# Residue swaps at the interface of a minibinder for a DUF1492 domain protein

## The starting complex

The target was a DUF1492 domain-containing protein from *Lentilactobacillus hilgardii*, and the binder was a 91-residue minibinder. Everything below, structures and outcomes alike, was computed; no assay was run.

Target sequence: MMKKISAKQQRAIDALKHDSDNQLLIQKLQWESTNTDHGDQIENNPQLRDLIYTHEVIKHCLANTSAPTRAIITDMYLHQSDLNTEGIAQKLHMTRRTLYNRRKKFLDELIRLLG

Starting binder: NSIDEDKYEFEVLEYLKDKLDKKKLKKLIKELGLDTKDQEIANETGYYILKKIRKGKKASDALDEAYQEYDPSYVNLAVDSLSKIYKKIVQ

The two are predicted to dock like this:
């Protein structure tokens, strides 16, 4: 019996992977809210509200973590590198164990804030 | 340094891939006095990693996939346990 990563961890990873696309979607929905009659306001558009909240939490976590951890999250999820994790760890001058421990700490905080 | 530690762990996994079946792994873990539920999960994870390497996957890729699929604390414990077994075999 092996222990998979949690559903919450997977959702946090997915949010990171989609953050760039979600920023574009936020811009699109904000434009529609501003430029249509009776369009959904931010307060009345749960999709837009959730996207903005998720993006703002990601932004907060990135701003309040260390530069090595930001580099890990960037290379793994935000601007995904062609390197495998061994390559990323070598590039960042850390062991894979250190890389994954830093990732876990970041994901745990992101999960906590996303609720 | 960090590169040497990763390379050591890869060497451990590459060496052990063909030397441990499930029965032998259980025996060696029992001889090490490891009998917690956490260790049992780690042992299955470790054997899973070795099996992928035996089937042709690089140790680095197999370990990376394990970290992405499974709880890192159990992957770490698996590698630590296999490293102990490796030292016992080759000392």
């Amino acid at each position: 019996m092996m222990k998979k990563i949690s559903a919450k961890q997977q959702r946090a990873i997915d949010a990171l992977k989609h953050d760039s696309d979600n920023q574009l979607l936020i811009q699109k929905l904000q434009w529609e809210s501003t430029n249509t009659d009776h369009g959904d306001q931010i307060e009345n558009n749960p999709q837009l509200r959730d996207l903005i909240y998720t993006h703002e939490v990601i932004k907060h976590c990135l701003a309040n973590t260390s530069a090595p951890t930001r580099a890990i999250i960037t290379d793994m999820y935000l601007h995904q590198s062609d390197l495998n994790t061994e390559g990323i760890a070598q590039k960042l001058h850390m062991t894979r164990r250190t890389l994954y421990n830093r990732r876990k700490k970041f994901l745990d905080e992101l999960i906590r804030l996303l609720g | 340094n960090s590169i040497d530690e990763d390379k050591y762990e890869f060497e451990v996994l590459e060496y052990l891939k063909d030397k441990l079946d499930k029965k032998k792994l259980k025996k060696l873990i029992k001889e090490l006095g490891l009998d917690t539920k956490d260790q049992e999960i780690a042992n299955e994870t470790g054997y899973y990693i070795l099996k992928k390497i035996r089937k042709g996957k690089k140790a680095s890729d197999a370990l990376d996939e394990a970290y992405q699929e499974y709880d890192p604390s159990y992957v770490n414990l698996a590698v630590d346990s296999l490293s102990k077994i490796y030292k016992k075999i080759v000392q």

In the starting model, the binder covered two neighboring surfaces of the target: its N-terminal tail (M1 to I5) and a helical face running from M94 to K104, with T85 beside it. Binder helix 1 lay along target residues M94 to R97, where D6 met R96 and E9 paired with R97. Helix 3 rested on M1 and M2. Helix 4 placed D64 and Y67 against Y100, the loop after it ran beside K3 and K4, and helix 5 reached R97 through N76 and D80. The surface is rich in positive charge, with one prominent aromatic residue, Y100.

## Helix 1 and the start of helix 5

Trial 1 tested D6T. In helix 1 of the binder, D6 packed against the target's T95 and R96 and hydrogen-bonded to the backbone of R96. The swap was inferior by the score, and D6 stayed. T6 left both residues and rested on E86 instead. Threonine has no negative charge to offer R96, which may account for the drop.

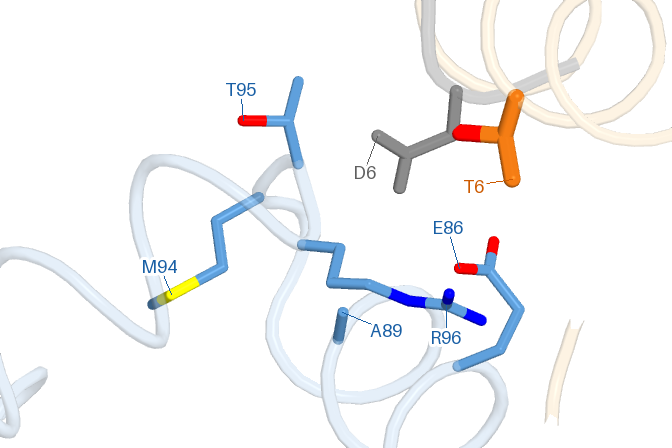
Close-up of D6T with target residues E86, A89, M94, T95 and R96; the old side chain is gray, the new one orange and the target blue. The close-ups each come from a single predicted structure, whose polar contacts are dashed; the text counts only contacts that most of the models share.

Trial 2 tested P72T, at the start of helix 5, where P72 came near the target's R103 without making much contact. The swap was far superior by the score, and T72 entered the baseline. The new side chain packed on Y100 and K104, although S2, D6 and T45 each lost a packing contact elsewhere. Threonine, part polar and part nonpolar, probably suits a spot between an aromatic ring and a lysine.

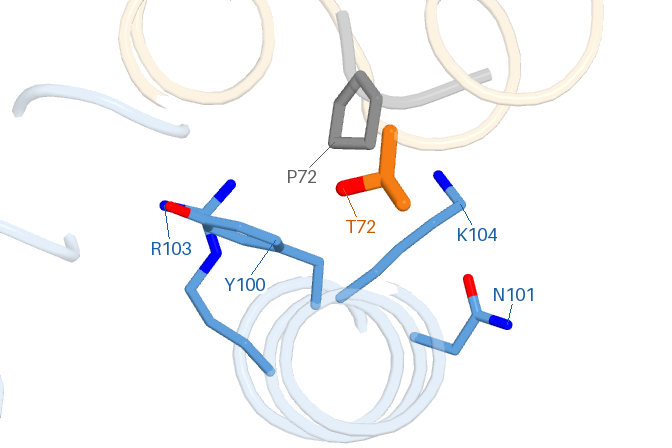
Close-up of P72T with target residues Y100, N101, R103 and K104.

## Helix 4, the loop and the tip of helix 1

Trial 3 tested Y67F in helix 4. Y67 packed on the target's Y100, while its backbone hydrogen-bonded to R103. The swap was far inferior by the score, so the baseline kept tyrosine. F67 showed the same listed contacts, which therefore do not explain the loss. Only the hydroxyl had gone, so that polar group probably matters here.

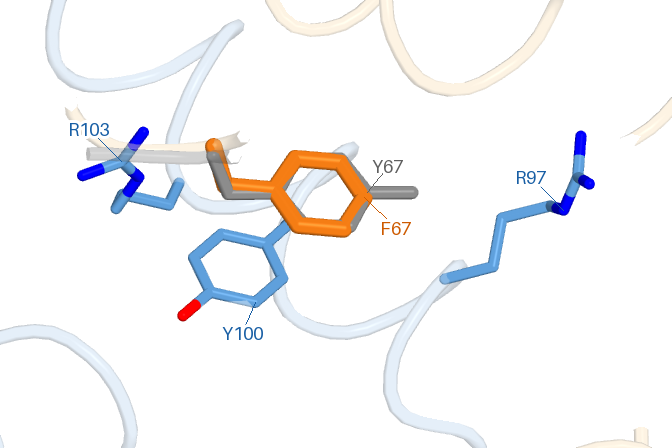
Close-up of Y67F with target residues R97, Y100 and R103.

Trial 4 combined E9W/D71S. E9, in helix 1, formed a salt bridge with the target's R97; D71, in the loop after helix 4, formed one with K104. Together the swaps were inferior by the score and were dropped. W9 hardly met R97, and S71 came only loosely near I5. D6 exchanged its hydrogen bond to the R96 backbone for a salt bridge with R96. Two pairings of opposite charge vanished at once, a possible cause, but the trial cannot say whether either loss mattered alone.

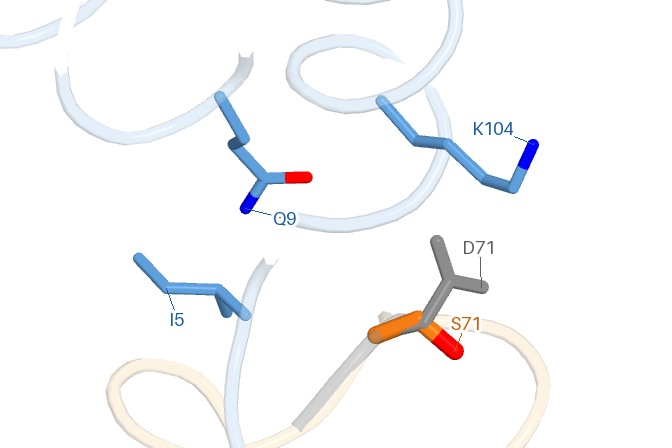
Close-up of D71S with target residues I5, Q9 and K104.

Trial 5 tested S2P, at the tip of helix 1, where S2 packed on the target's T95. This swap was superior by the score, and P2 joined T72 in the baseline. P2 touched M94 as well as T95, and D6 regained its packing on R96. The nonpolar proline ring is likely a better neighbor for methionine than a small, polar serine.

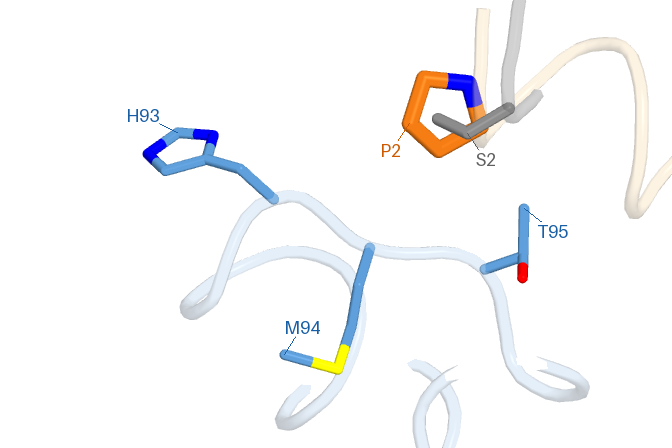
Close-up of S2P with target residues H93, M94 and T95.

## Helix 3 at the target's N-terminus, with helices 1, 4 and 5

Trial 6 tested E44F in helix 3, where E44 packed on the target's M2. It was inferior by the score, and glutamate stayed. F44 packed on M1 instead. An aromatic side chain beside a methionine might have been expected to help, and the contacts do not show why it did not.

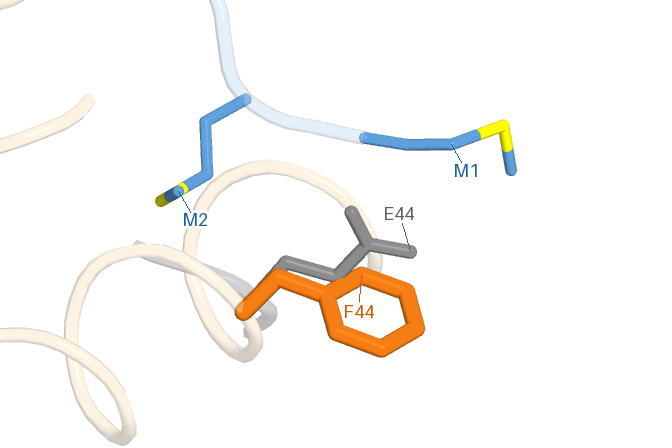
Close-up of E44F with target residues M1 and M2.

Trial 7 combined Y48K/N76G. In helix 3, Y48 packed on the target's M2; in helix 5, N76 packed on R97 and hydrogen-bonded to both R97 and N101. The pair was far inferior by the score, and neither swap was kept. K48 still packed on M2, but G76 retained only a hydrogen bond from its own backbone to R97. Glycine has no side chain with which to hold R97 or N101, a plausible part of the loss, though the share due to Y48K is unknown.

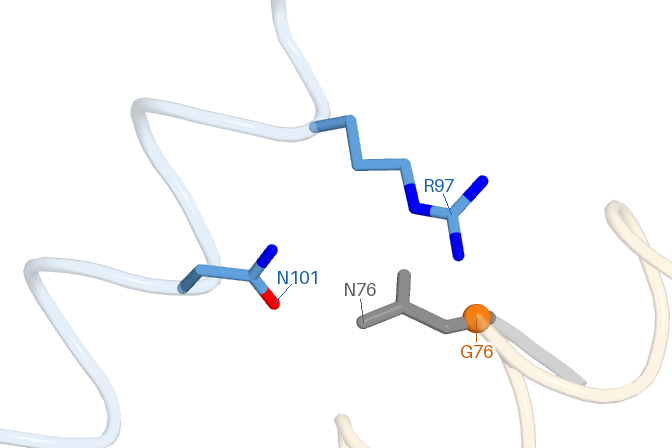
Close-up of N76G with target residues R97 and N101.

Trial 8 returned to position 44 with E44K, replacing the glutamate that packed on M2. By the score it was level with the baseline, which was left as it stood. K44 packed on M1, T45 picked up packing on M2, and N76 lost its hydrogen bond to R97. Neither side chain at 44 had a charged partner on the target, so reversing the charge may simply have cost little.

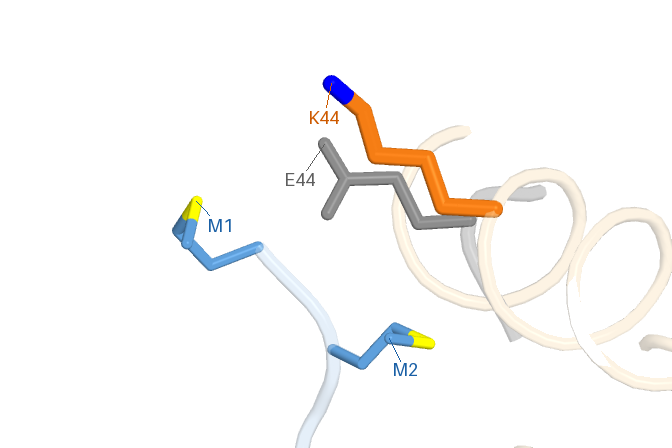
Close-up of E44K with target residues M1 and M2.

Trial 9 combined F10E/Y67A. F10, in helix 1, packed on the target's R96; Y67 packed on Y100 and made its backbone hydrogen bond to R103. The pair was far inferior by the score and was not adopted. E10 gained a salt bridge with R96 but sat near the like-charged E86. A67 kept both of its contacts, with much less side chain to offer Y100. Elsewhere, D64 lost its salt bridge with R96. The lost aromatic groups and the new repulsion could each have contributed; the trial does not separate them.

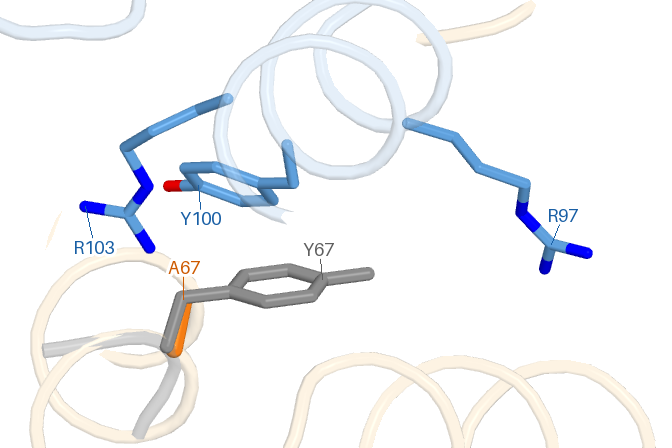
Close-up of Y67A with target residues R97, Y100 and R103.

Trial 10 tested T45I in helix 3, where T45 only skirted the target's M2. It was inferior by the score, and threonine remained. I45 did pack on M2, so the added nonpolar contact brought no predicted benefit, and nothing in the contacts explains the drop.

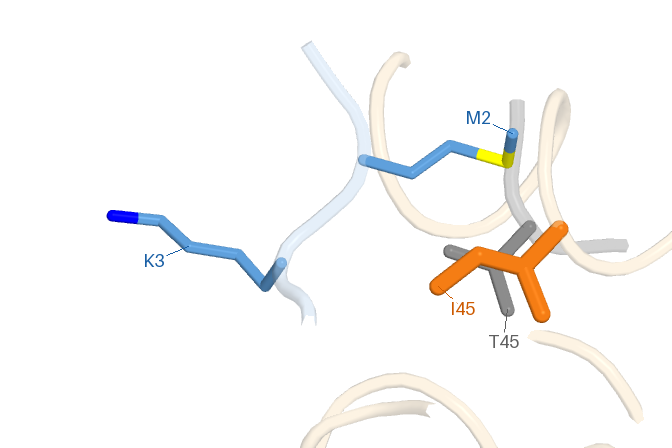
Close-up of T45I with target residues M2 and K3.

## The R96 and R97 region

Trial 11 combined D6Y/T72R. D6 packed on the target's T95 and R96 and hydrogen-bonded to the R96 backbone; T72 packed on Y100 and K104. The pair was far inferior by the score and was rejected. The model gave no reliable placement for this variant, so its contacts cannot be read. The swaps removed an acid beside R96 and put an arginine near K104, both unfavorable in charge, but their effects cannot be divided.

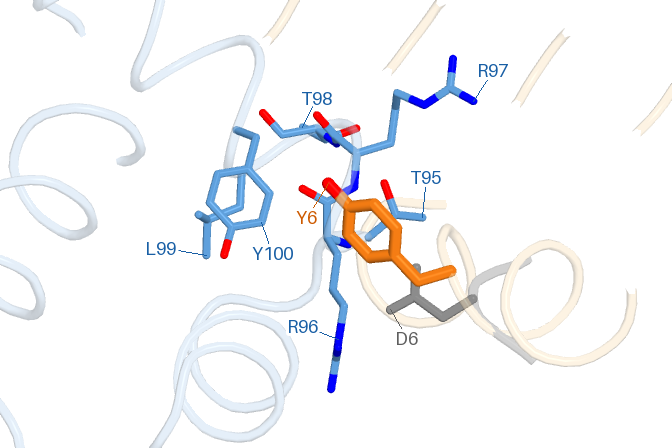
Close-up of D6Y, laid onto the earlier design's pose, with target residues T95, R96, R97, T98, L99 and Y100.

Trial 12 combined S60G/Y67F, both in helix 4. The backbone of S60 hydrogen-bonded to the target's R96, and Y67 had its usual contacts with Y100 and R103. The pair was far inferior by the score, and the baseline did not change. G60 lost its hydrogen bond, while F67 kept its contacts and added packing on R96. D71 gained a salt bridge with K104 but gave up packing on K3. Loss of the tyrosine hydroxyl is again a likely factor, as in trial 3, though this pair alone does not isolate it.

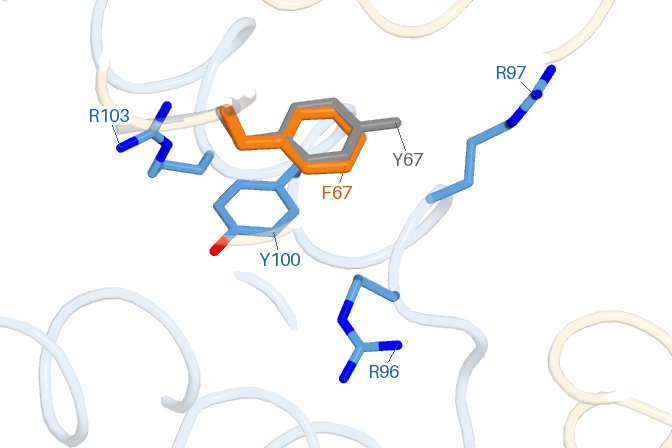
Close-up of Y67F with target residues R96, R97, Y100 and R103.

Trial 13 tested D6L, again replacing the aspartate that packed on T95 and R96 and hydrogen-bonded to the R96 backbone. It was far inferior by the score, and D6 stayed. L6 still packed on both residues, but the hydrogen bond was gone. Leucine can supply neither that bond nor a negative charge beside R96, the likely reason for the loss.

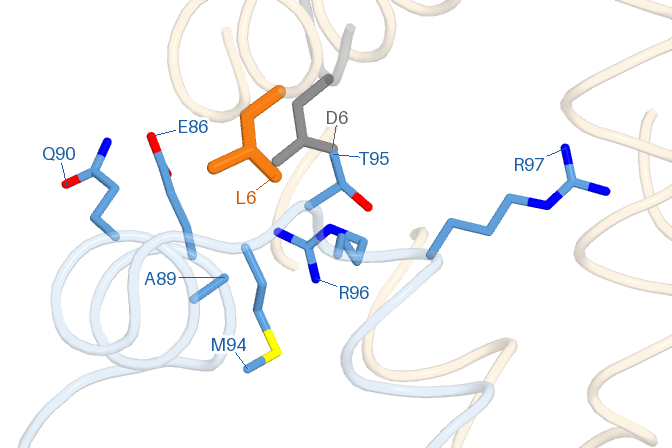
Close-up of D6L with target residues E86, A89, Q90, M94, T95, R96 and R97.

Trial 14 tested D6Q against the same aspartate contacts. It too was inferior by the score and was set aside. Q6 kept the hydrogen bond to the R96 backbone but lost the packing on T95 and R96, and P2 and E5 also lost contacts nearby. Glutamine is polar but uncharged, so a hydrogen bond without the negative charge was probably not enough.

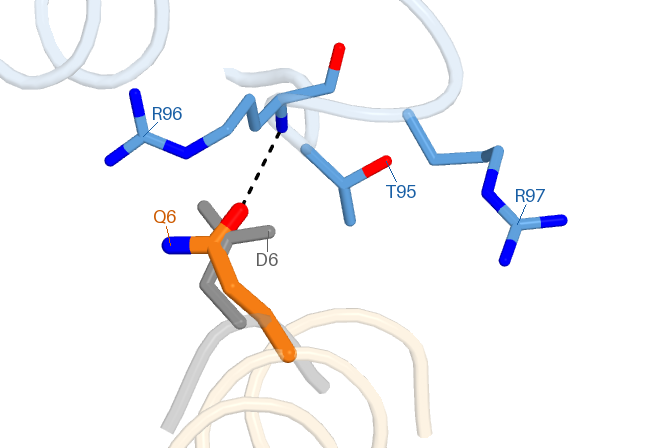
Close-up of D6Q with target residues T95, R96 and R97.

Trial 15 tested N76H in helix 5, where N76 packed on R97 and hydrogen-bonded to R97 and N101. The result was inferior by the score, and asparagine was retained. H76 kept much of this network: a backbone hydrogen bond to R97, a hydrogen bond to N101, and packing on both. The larger ring may fit less comfortably, but the contacts leave the cause uncertain.

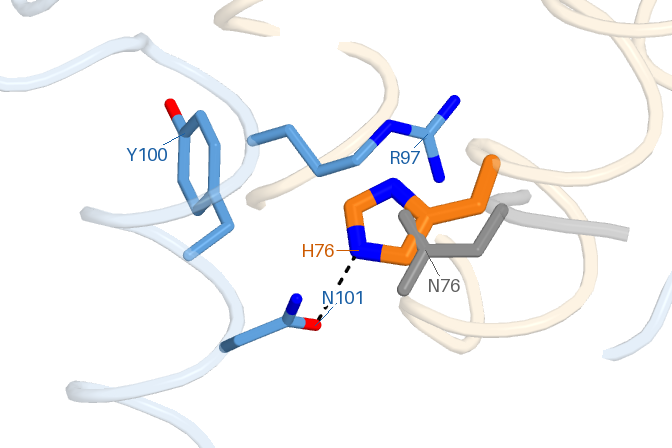
Close-up of N76H with target residues R97, Y100 and N101.

## Helix 4 and the outer face of helix 1

Trial 16 tested S60G alone, removing the serine whose backbone hydrogen-bonded to R96. By the score it was on a par with the baseline, which stood. G60 no longer made that bond, so the contact appears to carry little weight. Since trial 12 started from the same baseline, its large loss most likely came chiefly from Y67F.

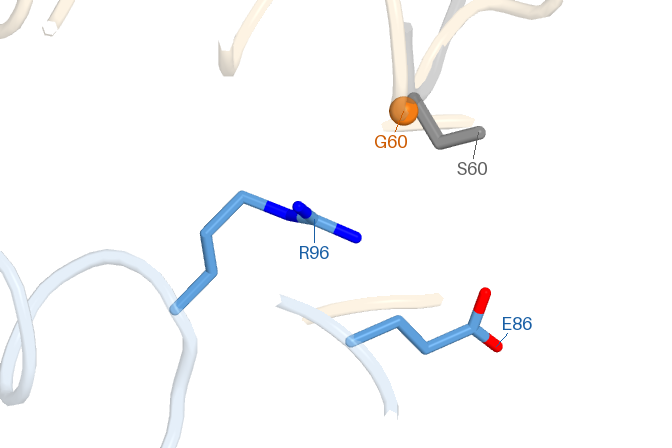
Close-up of S60G with target residues E86 and R96.

Trial 17 combined E9R/E69T. E9 formed a salt bridge with the target's R97; E69, at the end of helix 4, met I5 only through a backbone-to-backbone hydrogen bond. The pair was superior by the score, and R9 and T69 joined the baseline. R9 now sat near the like-charged R97, while T69 kept its backbone bond. Elsewhere, P2 reached H93, D6 added a salt bridge with R96, and S60 hydrogen-bonded to E86, while N76 lost its hydrogen bond to R97. Those gains may outweigh the lost salt bridge, but neither swap can be credited alone.

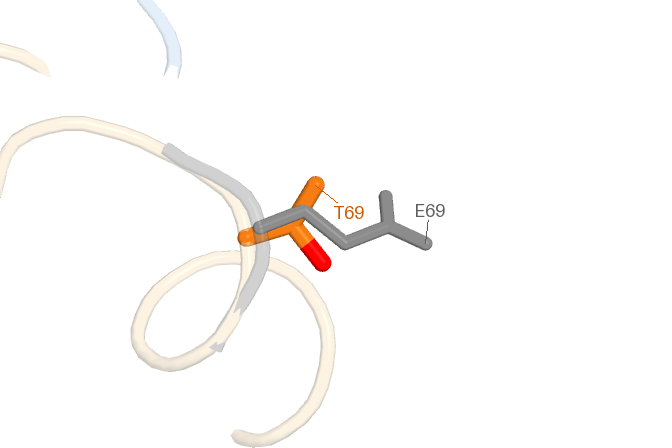
Close-up of E69T, with no target residue close enough to be drawn.

Trial 18 tested D64Y in helix 4. D64 packed on the target's T85, R96 and Y100, with a salt bridge to R96 and a hydrogen bond to Y100. The swap was far inferior by the score, and aspartate stayed. No trustworthy pose emerged, so the new contacts are unknown. Tyrosine lacks the negative charge that paired with R96, a probable reason for the loss.

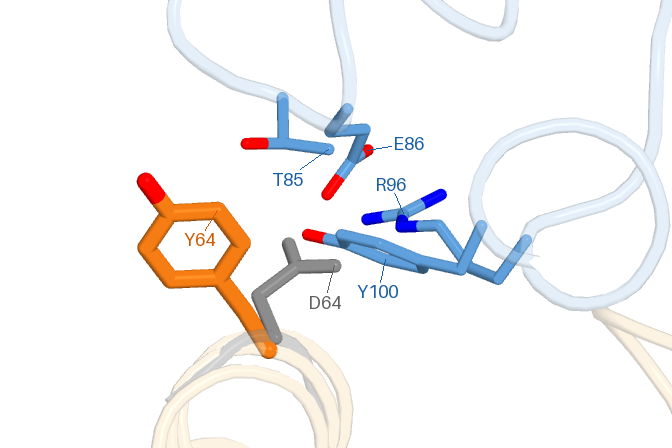
Close-up of D64Y, laid onto the earlier design's pose, with target residues T85, E86, R96 and Y100.

## The final design

The best design carried S2P, E9R, E69T and P72T, and was far superior to the starting design by the score.

Final binder: NPIDEDKYRFEVLEYLKDKLDKKKLKKLIKELGLDTKDQEIANETGYYILKKIRKGKKASDALDEAYQTYDTSYVNLAVDSLSKIYKKIVQ

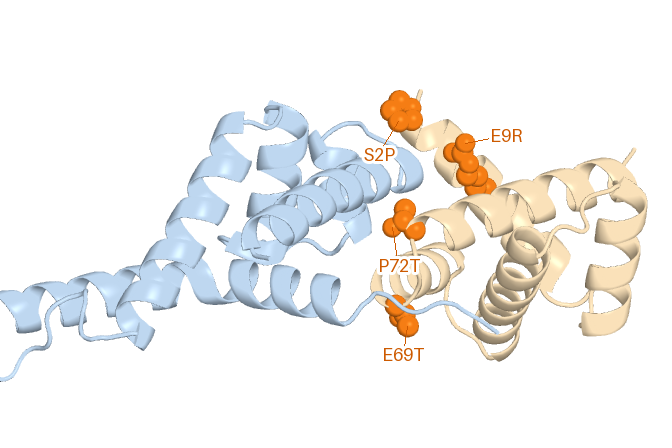
The whole final complex, with the target pale blue, the binder pale orange, and the side chains that differ from the start shown as orange spheres.

## What this target wants from a binder

The predictions favor acids facing R96. Position 6 calls for aspartate: threonine, leucine and glutamine all fared worse there, so neither packing nor a hydrogen bond alone replaced it. Aspartate also looks best at 64, on the evidence of one swap. Against Y100, position 67 needs a full tyrosine, hydroxyl included, and position 72 gains from a small threonine. At the tip of helix 1, a compact nonpolar proline suits M94 and T95.

Position 76 favors asparagine beside R97 and N101, over histidine and, less certainly, glycine. Near M1 and M2, extra nonpolar bulk is best avoided: phenylalanine at 44 and isoleucine at 45 both fared worse, while lysine at 44 made no difference. Position 60 tolerates glycine. The acid at 9 seems dispensable, at least alongside E69T, so not every salt bridge on this basic surface is worth keeping.